Researcher: The target is a Mov34/MPN/PAD-1 family protein from Comamonadaceae, possibly just one domain of it: MHTALAFRHALKVGAFILIEPTVASALAKHRQIASTDSEAGGILLGLRRGDHIHCTDYTEPGPKDRRSRNAFYRDQSHHQERALELWHGSGGLIDYLGEWHTHPQMHPIPSSTDLREWQLLLHRYSGPLLFAVQGTSEALWVGLGQGSAVTQLAPVALEPAKSDSI

The starting design is a 67-residue minibinder: MSALRLNPEEAKAVAELMDEGYNEIQRRIASGELTTPEEIEEAYEKDRKAVTELPKKIKKEQKEAAQ

In silico complex, binder last:
């Protein structure tokens, strides 16, 4: 059974980032396990509820994307078509959150090239953007970008709720 | 550092609270109940605290209800 992933928002104390299990499973499906597997990628989609981010949907590689072992060049057409379909189907609630791609390493860390490309995206979009990098293991690197900074997200601590709200 | 994992029911509850909190704040802005940036940020801050605490409350209540 796949679970949802929850993270603390790096830029707003108390805000919550939720990644649905279907999204997490889809990224894991694209892991570059075999030496011949091409890099995969797509966009992340979902809802912004104030500073909370709820990642519910994604796009996947299609035949027009250019792919190799170490590069993924997203063709705009089918990714944009899927995003518009979800936007229309949700009454305008599901929208662009950011992007994901895979690395052929066990412990994924964004490269300097990744960071430069993400900074270009951050100049185009006003809200914070969600970035995910899937490695060859179960590891998923997740970060949040705004302005010129990209910060790796920390998990939400799972501690018992305190009843001392006084 | 691994992410907090939520089962489907917990995830649904969190997602619903995110939506409910946001929509309520938007209604309060539209009605004029919230007008200043300080009032609006305070409302969002309370919402963030409620959403972040929800998974902890659910897991605690489930544990206490177990027989």
């Amino acid at each position: 059974m796949h679970t949802a992933l929850a993270f603390r928002h790096a830029l707003k104390v108390g805000a919550f980032i939720l990644i649905e299990p279907t999204v997490a499973s889809a990224l894991a499906k694209h892991r570059q396990i075999a030496s011949t597997d091409s890099e995969a990628g797509g966009i992340l989609l979902g809802l912004r509820r104030g500073d909370h981010i709820h990642c519910t949907d994604y796009t996947e590689p299609g035949p027009k994307d250019r792919r190799s072992r170490n590069a993924f060049y997203r063709d705009q057409s089918h990714h944009q078509e899927r995003a518009l379909e979800l936007w229309h189907g949700s009454g305008g609630l599901i929208d662009y959150l950011g992007e994901w791609h895979t690395h052929p390493q066990m412990h994924p860390i964004p490269s300097s090239t990744d960071l430069r490309e993400w900074q270009l995206l951050l100049h185009r979009y006003s809200g914070p953007l969600l970035f995910a990098v899937q490695g060859t293991s179960e590891a998923l690197w997740v970060g949040l970008g705004q302005g010129s900074a990209v910060t790796q997200l920390a998990p939400v601590a799972l501690e018992p709720a305190k009843s001392d709200s006084i | 550092m691994s992410a907090l994992r939520l089962n489907p029911e917990e995830a649904k509850a969190v997602a619903e609270l995110m939506d409910e909190g946001y929509n309520e704040i938007q209604r309060r802005i539209a009605s004029g109940e919230l007008t200043t940036p300080e009032e609006i940020e305070e409302a969002y801050e309370k919402d963030r605290k409620a959403v972040t605490e929800l998974p902890k409350k659910i897991k605690k209540e489930q544990k206490e209800a177990a027989q």

How does it sit?

Modeller: The structures are predictions, and every binding outcome is computed from them rather than measured. A short binder strand pairs with a target strand, Leu4 and Leu6 making backbone hydrogen bonds to target Ala6 and Ala4. Two binder helices cover the neighbouring surface around target Phe16 and His52. Binder Asp19, Glu41 and Arg48 form salt bridges with target Arg49, Lys12 and Asp51, respectively.

Researcher: The first trial combines L6Q and P55A. Binder Leu6 packs against target Ala6 and Phe16, while Pro55 only grazes Phe16. Does the variant show enhanced affinity over the starting design, our baseline?

Modeller: No, predicted affinity is greatly diminished, and the baseline stays. The binder has no reliable placement, so there are no new contacts to read. A polar glutamine may suit that nonpolar patch poorly, but this trial cannot separate the two mutations.

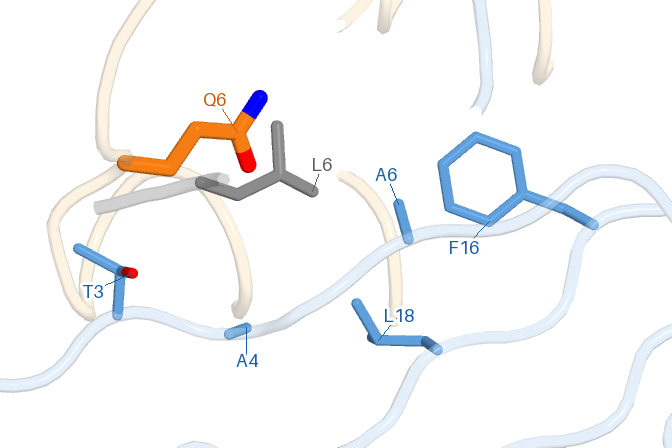
L6Q laid onto the baseline pose, with the old side chain gray, the new one orange, and target residues including Ala4, Ala6 and Phe16 blue. Dashes in these pictures mark polar contacts in a single prediction; the text follows the consensus of the predictions, so the two can differ.

Researcher: Binder Ala3, in the opening loop, rests on target Leu5 and Phe7. Does A3G bind more tightly or more loosely?

Modeller: More tightly, by prediction, and it becomes the baseline. Gly3 only brushes target Leu5, Ala6, Phe7 and Pro155. Binder Leu4 also loses its packing on target Ala6, and Arg5 on target Leu5. These contacts don't explain the gain.

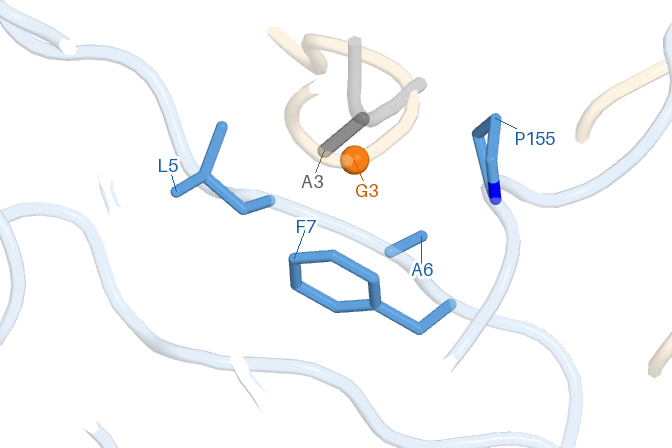
A3G beside target Leu5, Ala6, Phe7 and Pro155.

Researcher: Now L6Q alone, where the binder's leucine makes a backbone hydrogen bond to target Ala4. Would it be preferred over the baseline?

Modeller: No, the baseline is predicted to bind far better. Again no dependable pose emerges, so this mutation is damaging without P55A. Glutamine could make the same backbone bond, which suggests that leucine's compact, nonpolar side chain helps seat the strand.

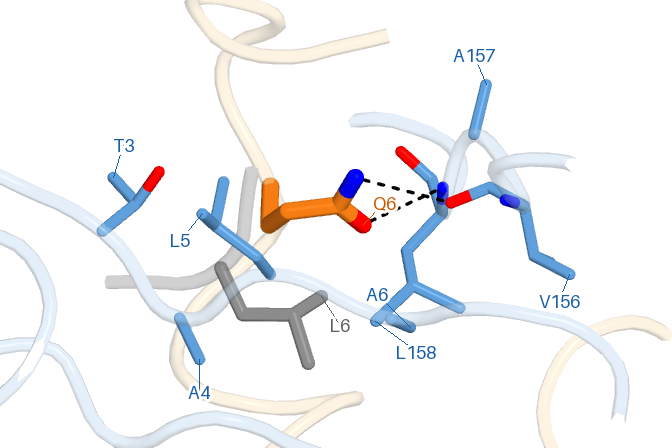
L6Q near target Ala4, Leu5 and Ala6.

Researcher: Binder Arg48, on the second helix, lies against target Lys12, Gly14, Ala15 and His52, despite sharing the lysine's charge. It also bonds to the Val13 backbone and pairs with Asp51. Does R48W weaken the interaction?

Modeller: Yes, severely in the prediction. The binder shifts, and Trp48 lands on target Phe7, Arg8 and Phe16. Binder Gly3 gains a backbone bond to target Ala154, but Leu4 leaves target Val156 and Leu158. Tryptophan cannot replace arginine's charge and polar network, which probably hold the helix in position.

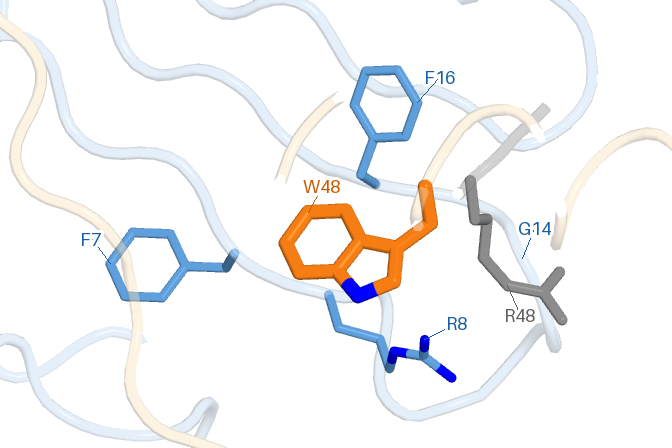
R48W with the old binder laid onto the variant's pose, near target Phe7, Arg8, Gly14 and Phe16.

Researcher: Binder Met18 touches target Phe16, Arg49 and His52, and binder Lys59 touches target Leu158. How is binding affected by M18F with K59I?

Modeller: Positively, in the model, and both are carried forward. Phe18 keeps those partners and adds target Leu18 and His54. Ile59 spreads across target Val156, Ala157 and Leu158, while binder Leu4 lets go of Leu158. Broader nonpolar packing is a plausible reason, though this trial cannot credit either mutation alone.

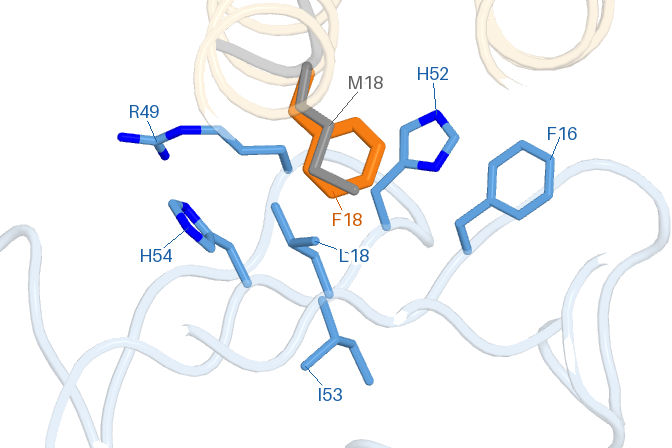
M18F among target Phe16, Leu18, Arg49, His52 and His54.

Researcher: Binder Glu41 forms a salt bridge with target Lys12, but also sits near the like-charged Asp51. Does E41Y enhance affinity?

Modeller: No, computed affinity falls sharply. Tyr41 scarcely reaches Lys12. The salt bridge seems to be worth much more than any relief from repulsion, perhaps because it also offsets the positive charge of binder Arg48 near that lysine.

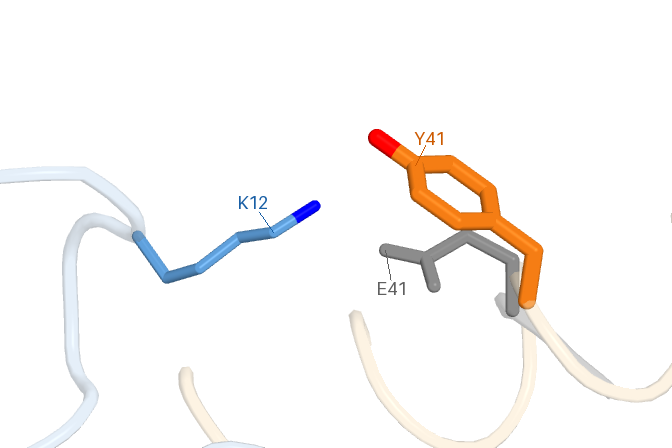
E41Y beside target Lys12.

Researcher: Binder Leu4 packs on target Val156 and bonds to the Ala6 backbone. Is L4Y tighter or looser?

Modeller: Looser, as modelled. Tyr4 keeps both contacts and adds target Leu158, and binder Arg5 gains a salt bridge with target Glu138. However, binder Lys56 loses Leu158, and Ile59 loses target Ala157. The tyrosine may disturb its neighbours' packing, with its polar hydroxyl poorly suited to this greasy patch.

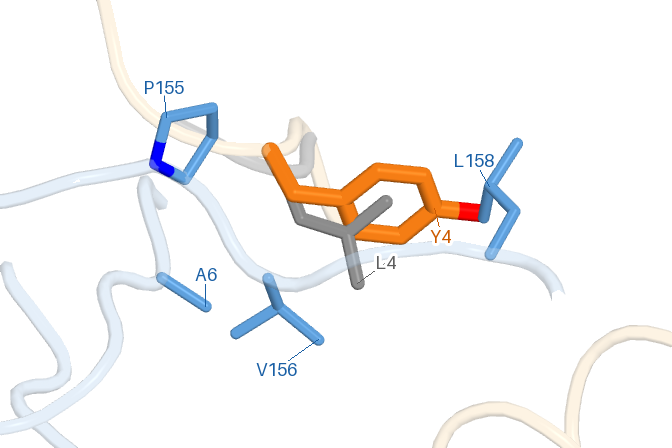
L4Y near target Ala6, Pro155, Val156 and Leu158.

Researcher: Binder Pro55, in the second helix, now rests against target Phe16. Would P55F be preferred for engaging the target?

Modeller: Yes, it is predicted to bind far better and becomes the baseline. Phe55 reaches target Ala6, Phe16 and Val156, and binder Tyr22 picks up target Gly50, although Lys56 loses target Leu158. The ring probably fills a hydrophobic space between the binder's strand and helix. Replacing proline also restores a backbone NH, which may steady the helix.

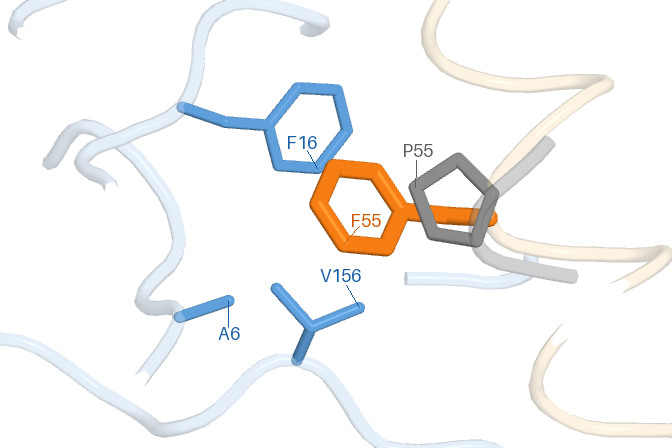
P55F among target Ala6, Phe16 and Val156.

Researcher: That leaves binder Lys56 with no lasting target contact. Does K56R weaken the interaction?

Modeller: No, the predicted interaction is essentially unaffected, so lysine stays. Arg56 reaches target Leu158 and Glu159, but contacts on this apparently exposed rim seem to add little.

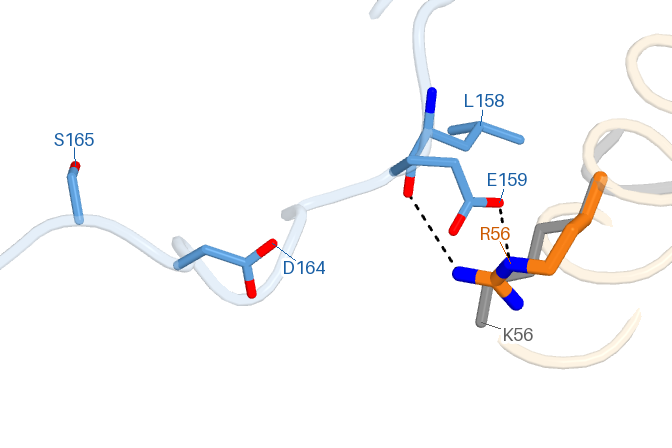
K56R near target Leu158, Glu159, Asp164 and Ser165.

Researcher: Binder Leu6 bonds to target Ala4 and packs on Ala6, while binder Asp19 pairs with target Arg49. How is binding affected by L6F with D19Y?

Modeller: Very negatively, by prediction, with no trustworthy pose. A ring might crowd the strand pairing, and tyrosine removes the charge that paired with Arg49. Either or both could be responsible.

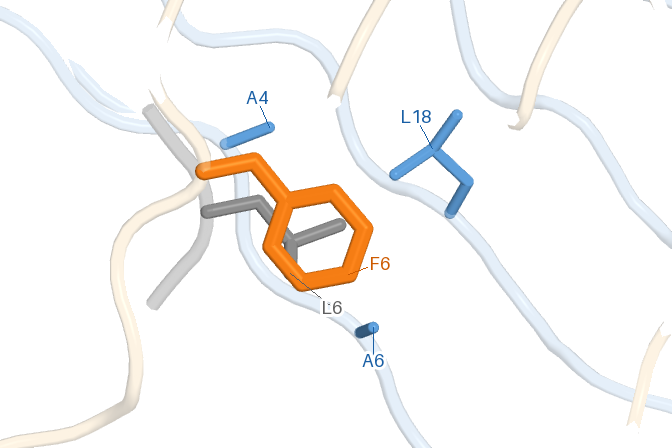
L6F laid onto the baseline pose, near target Ala4, Ala6 and Leu18.

Researcher: Binder Tyr44 lies against target Gly50. Does Y44H show enhanced affinity?

Modeller: No, computed affinity is comparable, and the baseline stands. The smaller His44 only skims Gly50, suggesting that close packing on this loop contributes little.

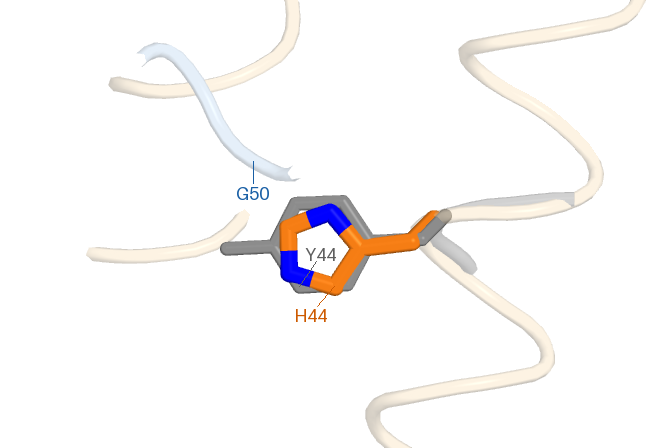
Y44H beside target Gly50.

Researcher: Next come V51F and E61K together. Binder Val51 sits on target Phe16 and His52, while Glu61 has no persistent contact. Tighter or looser?

Modeller: Much looser, in the prediction. Phe51 touches the same pair, but binder Phe18 and Thr52 both lose target Phe16. Lys61 stays clear of the target. I suspect the ring crowds a spot that valine already fills, though the charge reversal cannot be ruled out.

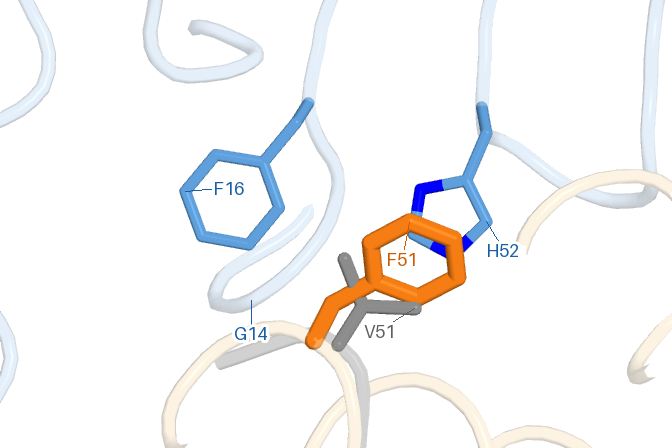
V51F near target Gly14, Phe16 and His52.

Researcher: Binder Leu4 still contacts target Val156 and the Ala6 backbone. Would L4F be preferred?

Modeller: No, neither is predicted to bind better, and leucine stays. Phe4 keeps the backbone bond and packs on target Ala6, Val156 and Ala157. A ring is tolerated, which points to the hydroxyl as tyrosine's problem, although that trial preceded P55F.

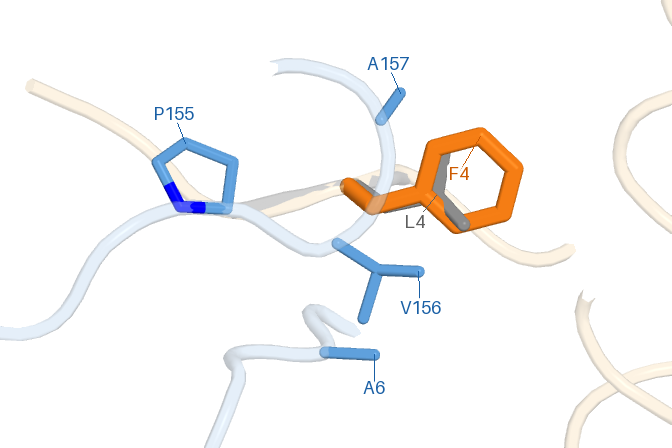
L4F near target Ala6, Pro155, Val156 and Ala157.

Researcher: Binder Phe18 touches target Phe16, Leu18, Arg49, His52 and His54. Does reverting it with F18M weaken the interaction?

Modeller: No, modelled binding is essentially unchanged, and we keep phenylalanine. Met18 gives up target Leu18 and His54 at no clear cost. That hints that K59I supplied the earlier joint gain, though Phe55 has arrived since and could mask a contribution from Phe18.

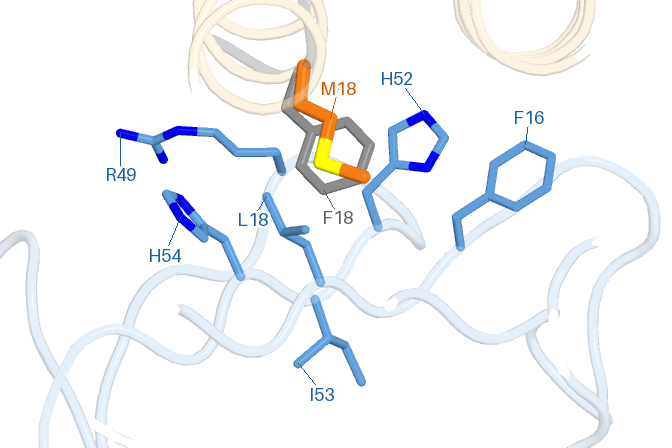
F18M among target Phe16, Leu18, Arg49, His52 and His54.

Researcher: Binder Gly3 lightly touches target Leu5, Ala6, Phe7 and Pro155. How is binding affected by G3Y?

Modeller: It isn't, really, by prediction, so glycine stays. Tyr3 settles on target Pro155. Binder Leu4 swaps its backbone bond from target Ala6 to Val156, and Ser2 adds one to target Leu158, while Leu6 and Thr52 lose some packing. This end of the binder seems to have two comparable arrangements.

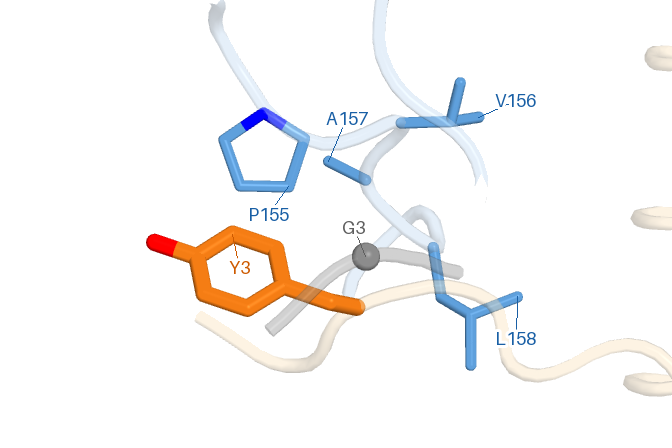
G3Y with the old binder laid onto the variant's pose, near target Pro155, Val156, Ala157 and Leu158.

Researcher: Binder Arg5 only grazes target Thr3, Ala4 and Leu5, and binder Tyr44 rests on target Gly50. Does R5E with Y44F enhance affinity?

Modeller: No, predicted affinity is comparable, and the baseline is unchanged. Glu5 makes the same faint contacts, and Phe44 still covers Gly50. Unless their effects cancel, neither the charge at position 5 nor the hydroxyl at 44 matters much.

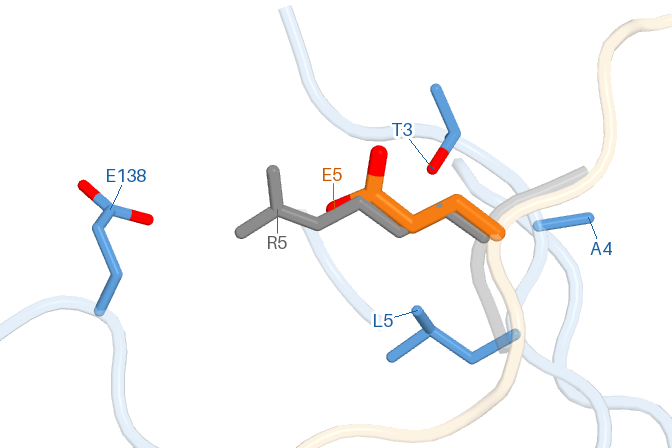
R5E near target Thr3, Ala4, Leu5 and Glu138.

Researcher: Which design is best overall?

Modeller: The one carrying A3G, M18F, P55F and K59I. It has a confidently modelled interface and is predicted to bind far better than the start: MSGLRLNPEEAKAVAELFDEGYNEIQRRIASGELTTPEEIEEAYEKDRKAVTELFKKIIKEQKEAAQ

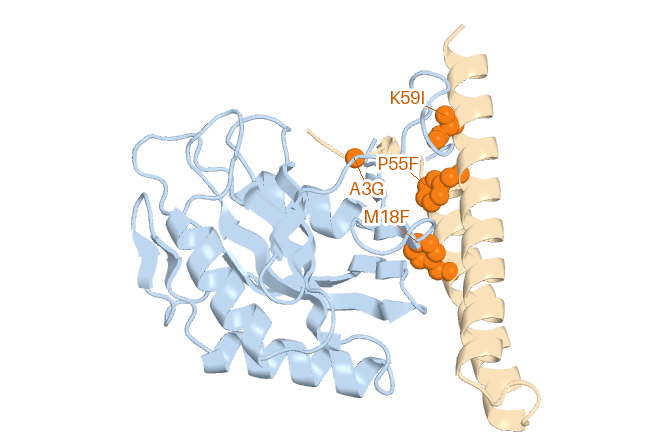
The final complex, with the target pale blue, the binder pale orange and the side chains that differ from the start as orange spheres.

Researcher: What does this target want from a binder?

Modeller: The predictions favor a paired strand beside well-fitted hydrophobic packing. On the binder, that means leucine at 6, leucine or phenylalanine at 4, and phenylalanine at 55 to span target Ala6, Phe16 and Val156. Isoleucine at 59 probably helps by covering target Val156 through Leu158. Position 18 accepts methionine or phenylalanine, while 51 seems best kept small.

They also favor keeping the charged anchors, binder Glu41 for target Lys12 and binder Arg48 for target Asp51 and the Val13 backbone. The case for binder Asp19 opposite target Arg49 is less certain. Glycine beats alanine at binder position 3, though tyrosine does about as well as glycine, and positions 5, 44 and 56 appear forgiving. The changes to avoid are glutamine at 6, tyrosine at 4, and aromatic rings in place of the charged anchors.